Biochemist: Which surface of this core-binding (CB) domain-containing protein does the antibody Fv cover?

Target: MTNQKMAYAFEEAAEQCGYSIRTLKQHVADGNLAARYANTKGVIRREDLAEWLDSLPAESPEKYTPATITRDVG

Starting Fv: VH: QVQLVESGPALVKPTQTLTLTCSFSGFSLSESGTRISWIRQPPGKALEWLALILRSDLKQYSSSLKTRLTISKDTSKSQVVLTMTNMDPVDTATYYCARASKLSSYGVYGFDLWGRGTLVTVSS VL: QPVLTQPPSASGTPGQRVTISCSGSSSNLGGFYLSWYQQVPGTAPKLLIYGNNERPSGVPDRFSGSKSATSASLAISGLQSEDEADYYCAARDVRRIYQNVFGGGTKLTVL

Co-folded model of the target and the binder:
């Protein structure tokens, strides 16, 4: 069994990085995480997952934030 | 030597499309943690972030301007191109190309290299 | 449109300590590291502080930064005439993690 794949399906990426599939898909939708498509199923390259993890905040965001500060831009 | 150079300066008429090229040397966009961004500054006013592109070809745009902006790269030519449609006199500004680099192991990034900037004037 | 608020101006005399504030919200300051940029008139901006309080190589240790959940401060000790410049704070958005927001800038005058 290899420990190092070139790319992951979303389920595999979630196992590798500790976030849910829903979180990963949201970050792809928000343009934060690159996905690649040879067909209708997306994969995440190992280096893109690592770069995304490196780009996340080191401190947890505030749990409650008024929506008008950030959500008015989408 | 490590540098970025913006094309221009440019004189553009209202409604025309602006195309700016950032040519860089001494580093590669294919390097992990390297990003190229465009930032503008109207005369006497604040910096305004416009767009960013990663080696993965991910792109992010200013929310207020995203329908007018396109960023693209040509890694083999060490170039990044910004296109901005429907130019207006309020878009008159100095446009900067800047590199964002990973500055710590905790994913802290900053614009550690800037071009000299290029003046874009939008006038009839 | 900046969501980070800075005073439009600040001043000091040589040798003094000056602070420049940056106010934001939990969505930009509370979740992301802050950076500061110095812009000498007629030149491009230069990275001055990253990671709230870290200095890039070549930036003197008289420049320092601090940050709380919704505010940040740049301090300049031993003020010098060449410190006369515009200073911008910058942070990232929590949703679009590569998007940057600059403050409105502070013009520092050295008297």
């Amino acid at each position: 069994m290899t420990n190092q794949k070139m790319a992951y399906a979303f389920e595999e990426a979630a196992e590798q990085c500790g976030y849910s599939i829903r979180t990963l898909k949201q970050h792809v939708a928000d343009g934060n995480l690159a996905a690649r498509y040879a067909n209708t199923k997306g994969v995440i390259r190992r280096e893109d997952l690592a770069e995304w993890l490196d780009s996340l905040p080191a401190e947890s965001p505030e749990k409650y934030t008024p929506a008008t500060i950030t959500r008015d831009v989408g | 030597q490590v540098q970025l150079v913006e094309s221009g300066p440019a004189l553009v008429k209202p409604t025309q499309t602006l195309t700016l090229t950032c040519s860089f040397s001494g580093f590669s966009l294919s390097e992990s943690g390297t990003r190229i961004s465009w930032i503008r500054q109207p005369p006497g006013k604040a910096l305004e972030w416009l767009a960013l592109i990663l080696r993965s070809d991910l792109k992010q745009y200013s929310s207020s301007l995203k329908t007018r902006l396109t960023i693209s790269k040509d890694t083999s030519k060490s170039q990044v191109v910004l296109t901005m449609t429907n130019m207006d006199p309020v878009d008159t500004a100095t446009y900067y190309c800047a590199r964002a680099s990973k500055l710590s192991s905790y994913g802290v990034y900053g614009f550690d290299l800037w071009g000299r900037g290029t003046l874009v004037t939008v006038s009839s | 449109q900046p969501v980070l608020t800075q005073p439009p101006s600040a001043s000091g005399t040589p040798g003094q300590r000056v602070t420049i504030s940056c106010s934001g919200s939990s969505s930009n300051l509370g979740g992301f590291y802050l950076s500061w940029y110095q812009q000498v008139p007629g030149t491009a901006p230069k990275l001055l502080i990253y990671g709230n309080n870290e200095r890039p190589s070549g930036v003197p240790d008289r420049f320092s930064g601090s940050k709380s959940a919704t505010s940040a401060s740049l301090a300049i000790s031993g003020l010098q005439s060449e410190d006369e410049a515009d200073y911008y704070c910058a942070a990232r958005d929590v949703r679009r993690i590569y998007q940057n927001v600059f403050g409105g800038g502070t013009k520092l005058t050295v008297l």

Structural biologist: A largely acidic helical face and its neighbouring loops: the helix carrying Glu47, Glu51, Asp54 and Ser55, the turn around Asn32, and the stretch from Pro57 onward. Numbering is sequential along each chain, and binder residues are labelled heavy or light. All structures and outcomes here are computed, without experimental confirmation.

Biochemist: Light Gly31 grazes target Pro57, Glu59 and Pro61, while light Arg95 lies against Asp30, near like-charged Arg71, and makes a backbone hydrogen bond with Asn32. Do light p.Gly31Ile and p.Arg95Met make the binder less effective?

Structural biologist: Yes, far less, by prediction. No reliable pose emerges. Isoleucine may crowd the glycine's site, but either edit could be responsible.

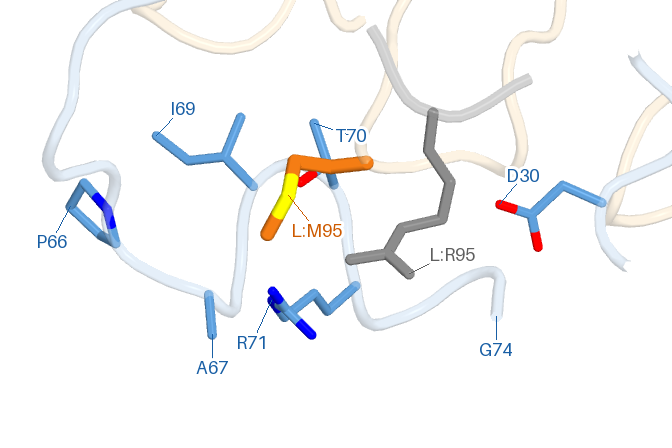
Light p.Arg95Met on the earlier pose, near Asp30 and Arg71, with the old side chain gray, the new orange and target residues blue. Throughout, dashed lines are the polar contacts of just the one model drawn; some don't hold up in repeat predictions, and the text doesn't count them.

Biochemist: Heavy Lys102 forms a salt bridge with target Asp54. How does heavy p.Lys102Asn, with light p.Arg95Glu beside target Asp30, rank against the start?

Structural biologist: Below it in predicted binding, with an uncertain pose. Removing two positive charges and adding a negative one plausibly suits this acidic surface poorly.

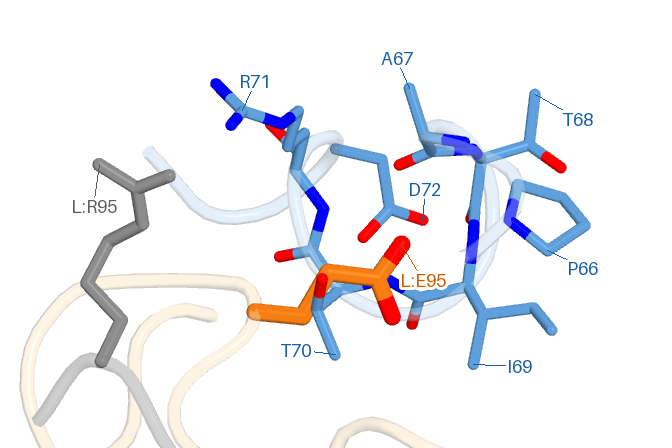
Light p.Arg95Glu on the earlier pose, near target Ile69, Arg71 and Asp72.

Biochemist: Light Tyr98 hydrogen-bonds to the target's Asn32 backbone and rests on Asn32 and Ser55; light Asn100 has no consistent contact. Do light p.Tyr98His and p.Asn100Thr, with p.Gly31Ala near target Pro57, reduce binding?

Structural biologist: No, predicted binding increases, making this the best design so far. Light His98 keeps the Asn32 contacts but leaves Ser55, as does heavy Arg35. Light Thr100 stays clear, and light Ala31 settles against Pro57. That small added surface may help, though no edit is isolated.

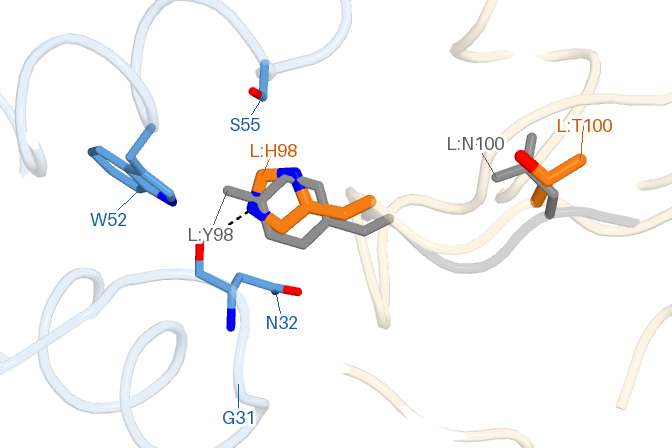
Light p.Tyr98His and p.Asn100Thr, with target Asn32, Trp52 and Ser55.

Biochemist: Heavy Leu54 sits against target Glu51, and light Arg95 keeps its backbone bond to Asn32. With heavy p.Leu54Glu and light p.Arg95Asn, would that design hold on more firmly?

Structural biologist: No, much less firmly in the prediction, and its placement is unresolved. A carboxylate beside Glu51 would probably be repelled.

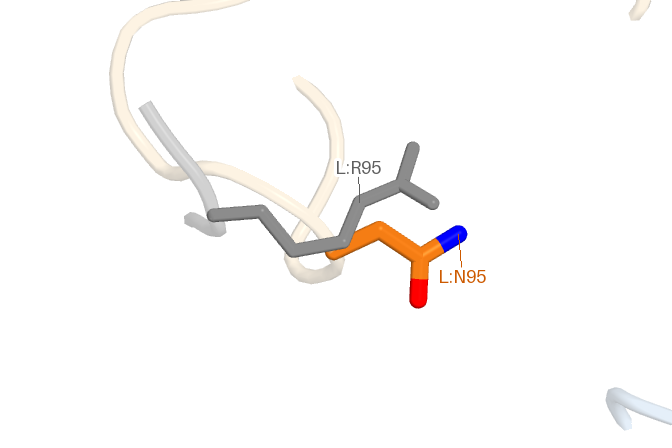
Light p.Arg95Asn, with no target residue close enough to draw.

Biochemist: Light Phe32 leans on target Pro57, and light Tyr33 skims Ala58. Do light p.Phe32Ile and p.Tyr33Phe make it less effective?

Structural biologist: No, it is predicted to be about equally effective, so the edits are not kept. The pose shifts: light Ile32 only brushes Tyr64 and light Phe33 loses contact. Heavy Arg35 loses its Glu51 salt bridge while light Arg95 gains one with Asp30, perhaps compensating.

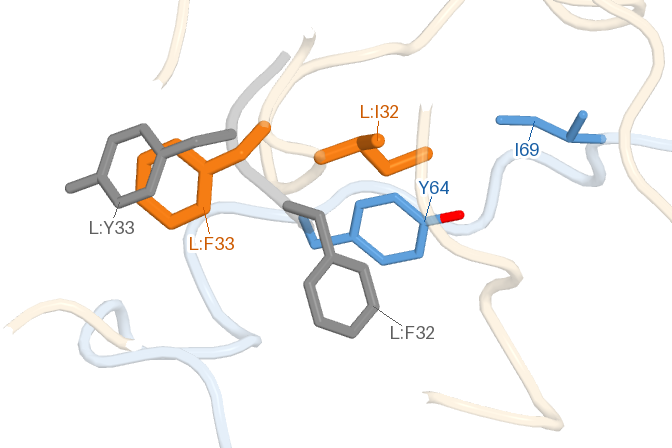
Light p.Phe32Ile and p.Tyr33Phe near target Tyr64 and Ile69, with the old binder laid onto the new pose.

Biochemist: Heavy Gly107 grazes target Asp54 and Leu56. Light Ile97 nestles against Asn32 and Ser55, with a backbone bond to Asn32. Where do heavy p.Gly107Leu and light p.Ile97Arg rank?

Structural biologist: Far below the best design so far in computed binding. There is no dependable pose, but both edits add bulk where room may be scarce.

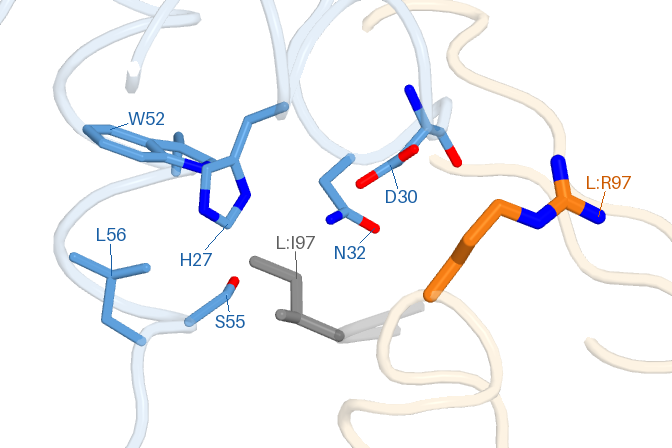
Light p.Ile97Arg on the earlier pose, among target Asp30, Asn32, Trp52 and Ser55.

Biochemist: Do light p.Phe32Leu, at the target Pro57 contact, and p.Arg95Leu, at the Asn32 backbone bond, reduce binding?

Structural biologist: No, predicted binding holds, and the best design so far stands. Light Leu32 loses Pro57 and light Ile97 loses Ser55, but light Leu95 preserves the Asn32 bond, which needs only its main chain. Neither the ring nor the charge appears indispensable.

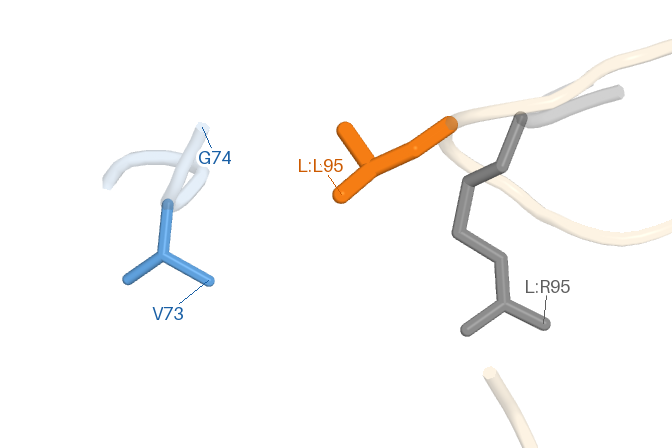
Light p.Arg95Leu, with target Val73 and Gly74.

Biochemist: Heavy Leu58 covers target Gly31, Asn32, Leu33 and Ala34; light Ser26 has no regular partner. Would heavy p.Leu58Asp with light p.Ser26Pro grip more firmly?

Structural biologist: No, the modelled grip is far weaker, with no clear pose. Burying aspartate against that uncharged turn is probably costly, although proline could also distort CDR-L1.

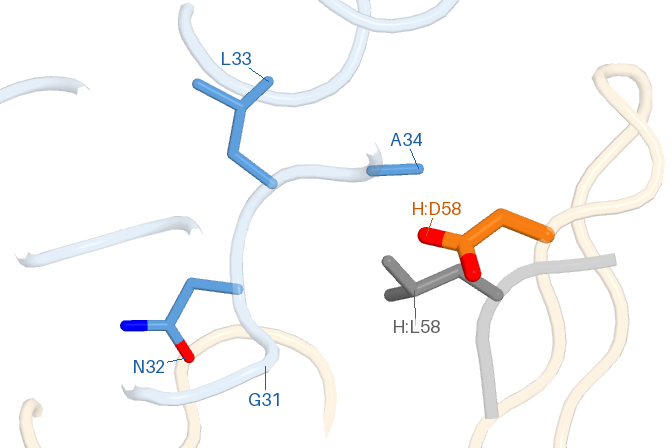
Heavy p.Leu58Asp beside target Gly31, Asn32, Leu33 and Ala34.

Biochemist: Heavy Arg55 lies along target Glu47 and forms salt bridges with Asp48 and Glu51. Do heavy p.Arg55Glu, heavy p.Leu54Val at the Glu51 contact, and light p.Ser26Arg, off the interface, make it less effective?

Structural biologist: Yes, far less effective, as computed. The pose is undetermined, but reversing a charge that faces three carboxylates is the likeliest cause.

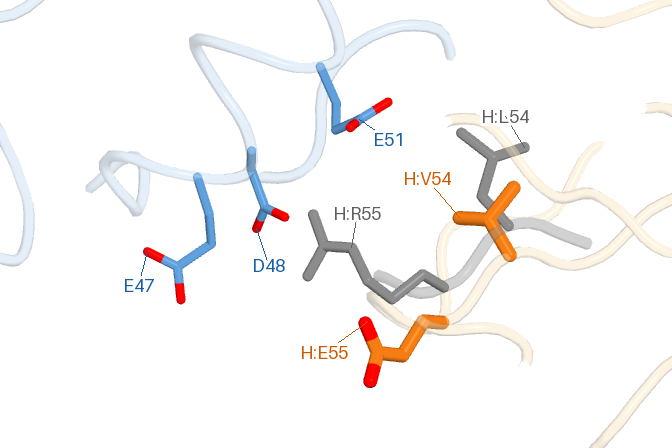
Heavy p.Arg55Glu and p.Leu54Val, with target Glu47, Asp48 and Glu51.

Biochemist: How do heavy p.Arg55Lys at that acidic cluster, heavy p.Leu58Ser on the target's Asn32 turn and light p.Phe32Tyr on its Pro57 rank together?

Structural biologist: Far below the best design so far, with no trustworthy pose predicted. Lysine keeps the charge but lacks arginine's broad hydrogen-bonding group, and serine gives up leucine's nonpolar surface. Either could matter, and the tyrosine cannot be excluded.

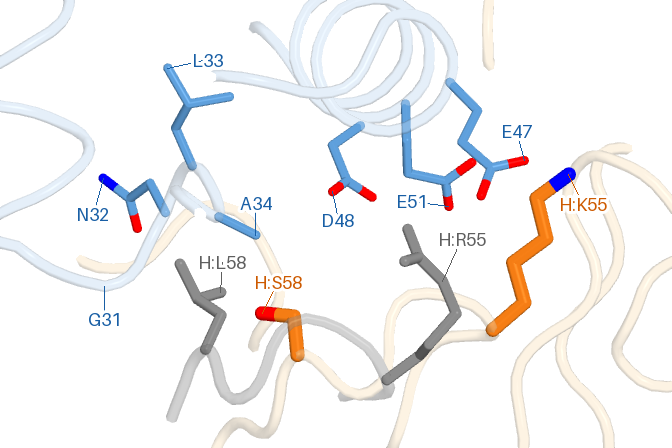
Heavy p.Leu58Ser and p.Arg55Lys, with target Gly31 to Ala34, Glu47, Asp48 and Glu51.

Biochemist: Heavy Ala100 and Ser104, in CDR-H3, make no lasting target contact. Do heavy p.Ala100Ile and p.Ser104Thr reduce binding?

Structural biologist: No, they increase predicted binding and join the best design so far. Neither new residue engages the target, but heavy Arg35 regains its hydrogen bond to Ser55. Beta-branched side chains might steady the loop, though that is only inference.

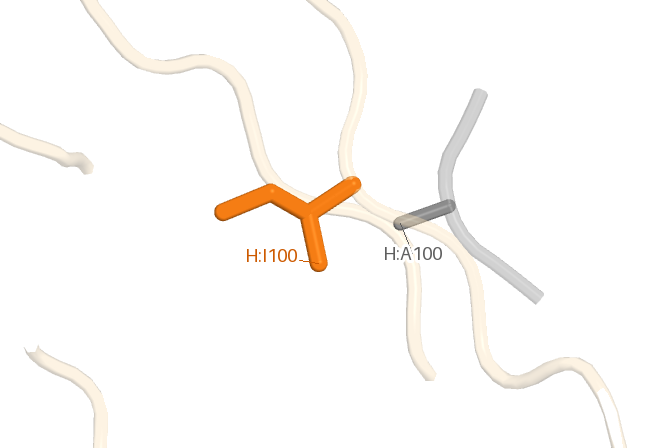
Heavy p.Ala100Ile, with no target residue within drawing range.

Biochemist: Heavy Lys102 pairs with target Asp54, light Arg92 hydrogen-bonds to the Ser55 backbone, and light Ser26 now skims Pro61 and Glu62. Would heavy p.Lys102Tyr with light p.Arg92Thr and p.Ser26Trp hold more firmly?

Structural biologist: No, less firmly, according to the model. Heavy Tyr102 merely rests on Asp54, light Thr92 loses contact and light Trp26 grazes Pro66. The pose moves, also breaking the heavy Arg35 bridge to Glu51. New contacts with Asp30, Gly31 and Ser55 apparently cannot offset these losses.

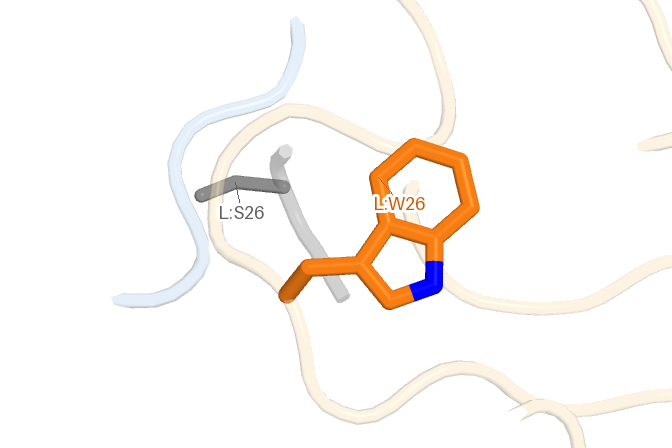
Light p.Ser26Trp, with the old binder laid onto the new pose and no target residue near enough to draw.

Biochemist: Heavy Ser56 has a backbone hydrogen bond with target Arg36, and light Arg95 now only brushes Asp30, Asn32, Thr70 and Gly74. Do heavy p.Ser56Arg and light p.Arg95Ser make it less effective?

Structural biologist: Yes, predicted binding falls steeply and no pose is convincing. Even on an acidic face, arginine could meet crowding and repulsion beside Arg36.

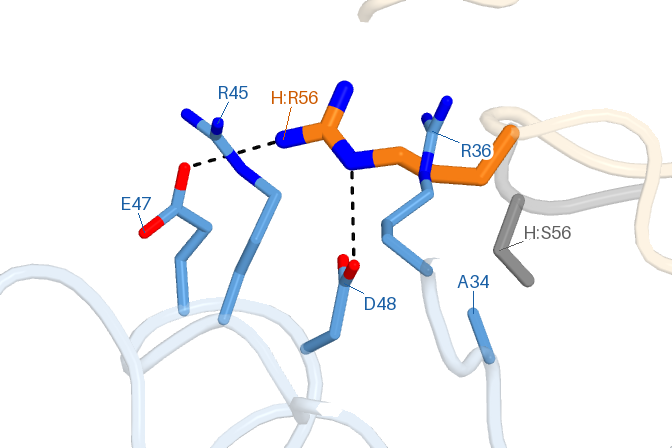
Heavy p.Ser56Arg, with target Arg36, Arg45, Glu47 and Asp48.

Biochemist: Heavy Gly107 skims target Asp54, light Phe32 lies on Leu56 and Pro57, and light Arg96 grazes Asp30 and Asn32. How do heavy p.Gly107Arg with light p.Phe32Ile and p.Arg96Gln rank?

Structural biologist: Below the best design so far, by prediction. Heavy Arg107 only brushes Asp54 and Ala58, light Ile32 disengages, and light Gln96 bonds to the Asp30 backbone. In the shifted pose, light Arg95 pairs with Asp30, but heavy Arg35 loses Glu51 and light Ala31 loses a backbone bond to Glu59. Bulk at heavy 107 may displace the binder.

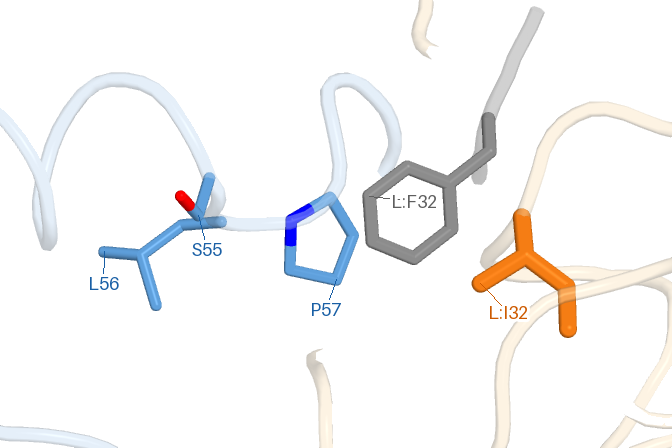
Light p.Phe32Ile, with target Ser55, Leu56 and Pro57.

Biochemist: Heavy Tyr106 and light Gln99 have no consistent target partners. Do heavy p.Tyr106Glu and light p.Gln99Ala reduce binding?

Structural biologist: No, computed binding increases, and both edits are carried forward. Neither replacement makes a steady contact, so the contacts leave this gain unexplained.

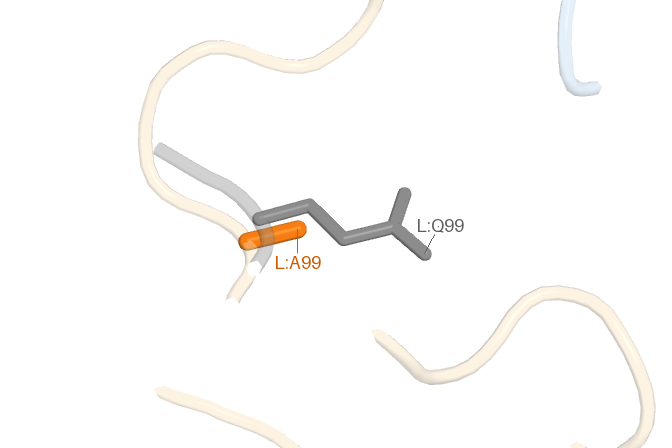
Light p.Gln99Ala, with no target residue close enough to show.

Biochemist: Heavy Leu58 still covers target Gly31 to Ala34, and light Ile97 still meets Asn32 and Ser55. Would heavy p.Leu58Arg with light p.Ile97Gln hold more firmly?

Structural biologist: No, far less firmly in the model, with no settled pose. Both edits trade nonpolar packing around Asn32 for polar groups that are probably costly to bury.

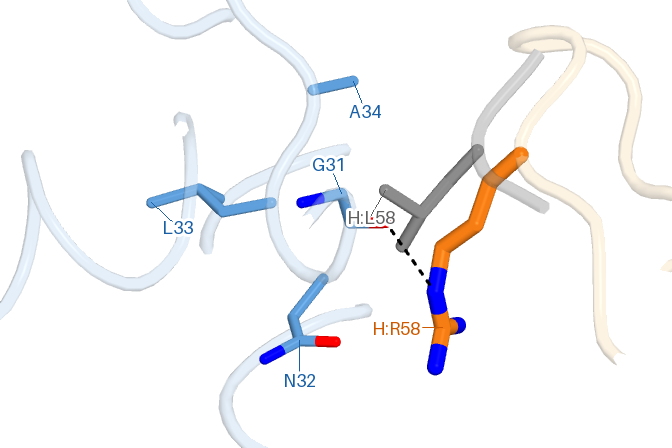
Heavy p.Leu58Arg beside target Gly31, Asn32, Leu33 and Ala34.

Biochemist: Which design comes out best overall?

Structural biologist: The one combining heavy p.Ala100Ile, p.Ser104Thr and p.Tyr106Glu with light p.Gly31Ala, p.Tyr98His, p.Gln99Ala and p.Asn100Thr. Its predicted binding is far better than the start's, with moderate confidence in the interface.

Final Fv: VH: QVQLVESGPALVKPTQTLTLTCSFSGFSLSESGTRISWIRQPPGKALEWLALILRSDLKQYSSSLKTRLTISKDTSKSQVVLTMTNMDPVDTATYYCARISKLTSEGVYGFDLWGRGTLVTVSS VL: QPVLTQPPSASGTPGQRVTISCSGSSSNLGAFYLSWYQQVPGTAPKLLIYGNNERPSGVPDRFSGSKSATSASLAISGLQSEDEADYYCAARDVRRIHATVFGGGTKLTVL

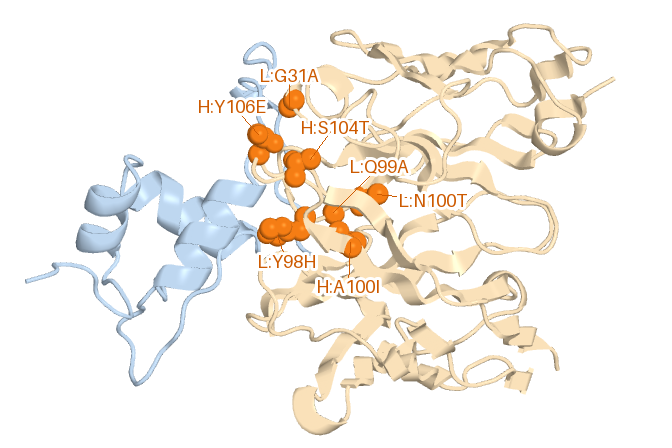
The whole final complex, target pale blue and binder pale orange, with side chains that differ from the start as orange spheres.

Biochemist: So what does this target want from a binder?

Structural biologist: The predictions favor positive side chains facing the acidic helix: heavy Arg35 and Arg55 at Glu51, and heavy Lys102 at Asp54, with light Arg92 bonding to the Ser55 backbone. Around the target's Asn32 turn, they favor nonpolar heavy Leu58 and light Ile97, plus hydrogen bonds from heavy Gln60 and light His98. Small residues suit heavy 56, heavy 107 and light 31, whose alanine bonds through its backbone to target Ala58. At the edge, light Arg96 pairs with target Asp72, while light 32 and 95 tolerate leucine.

Because edits come in groups, individual assignments remain tentative, and several retained edits make no steady contact. The predictions argue against acidic residues facing Glu51, arginine beside target Arg36, bulk at the small positions, and polar or charged replacements for heavy Leu58 and light Ile97.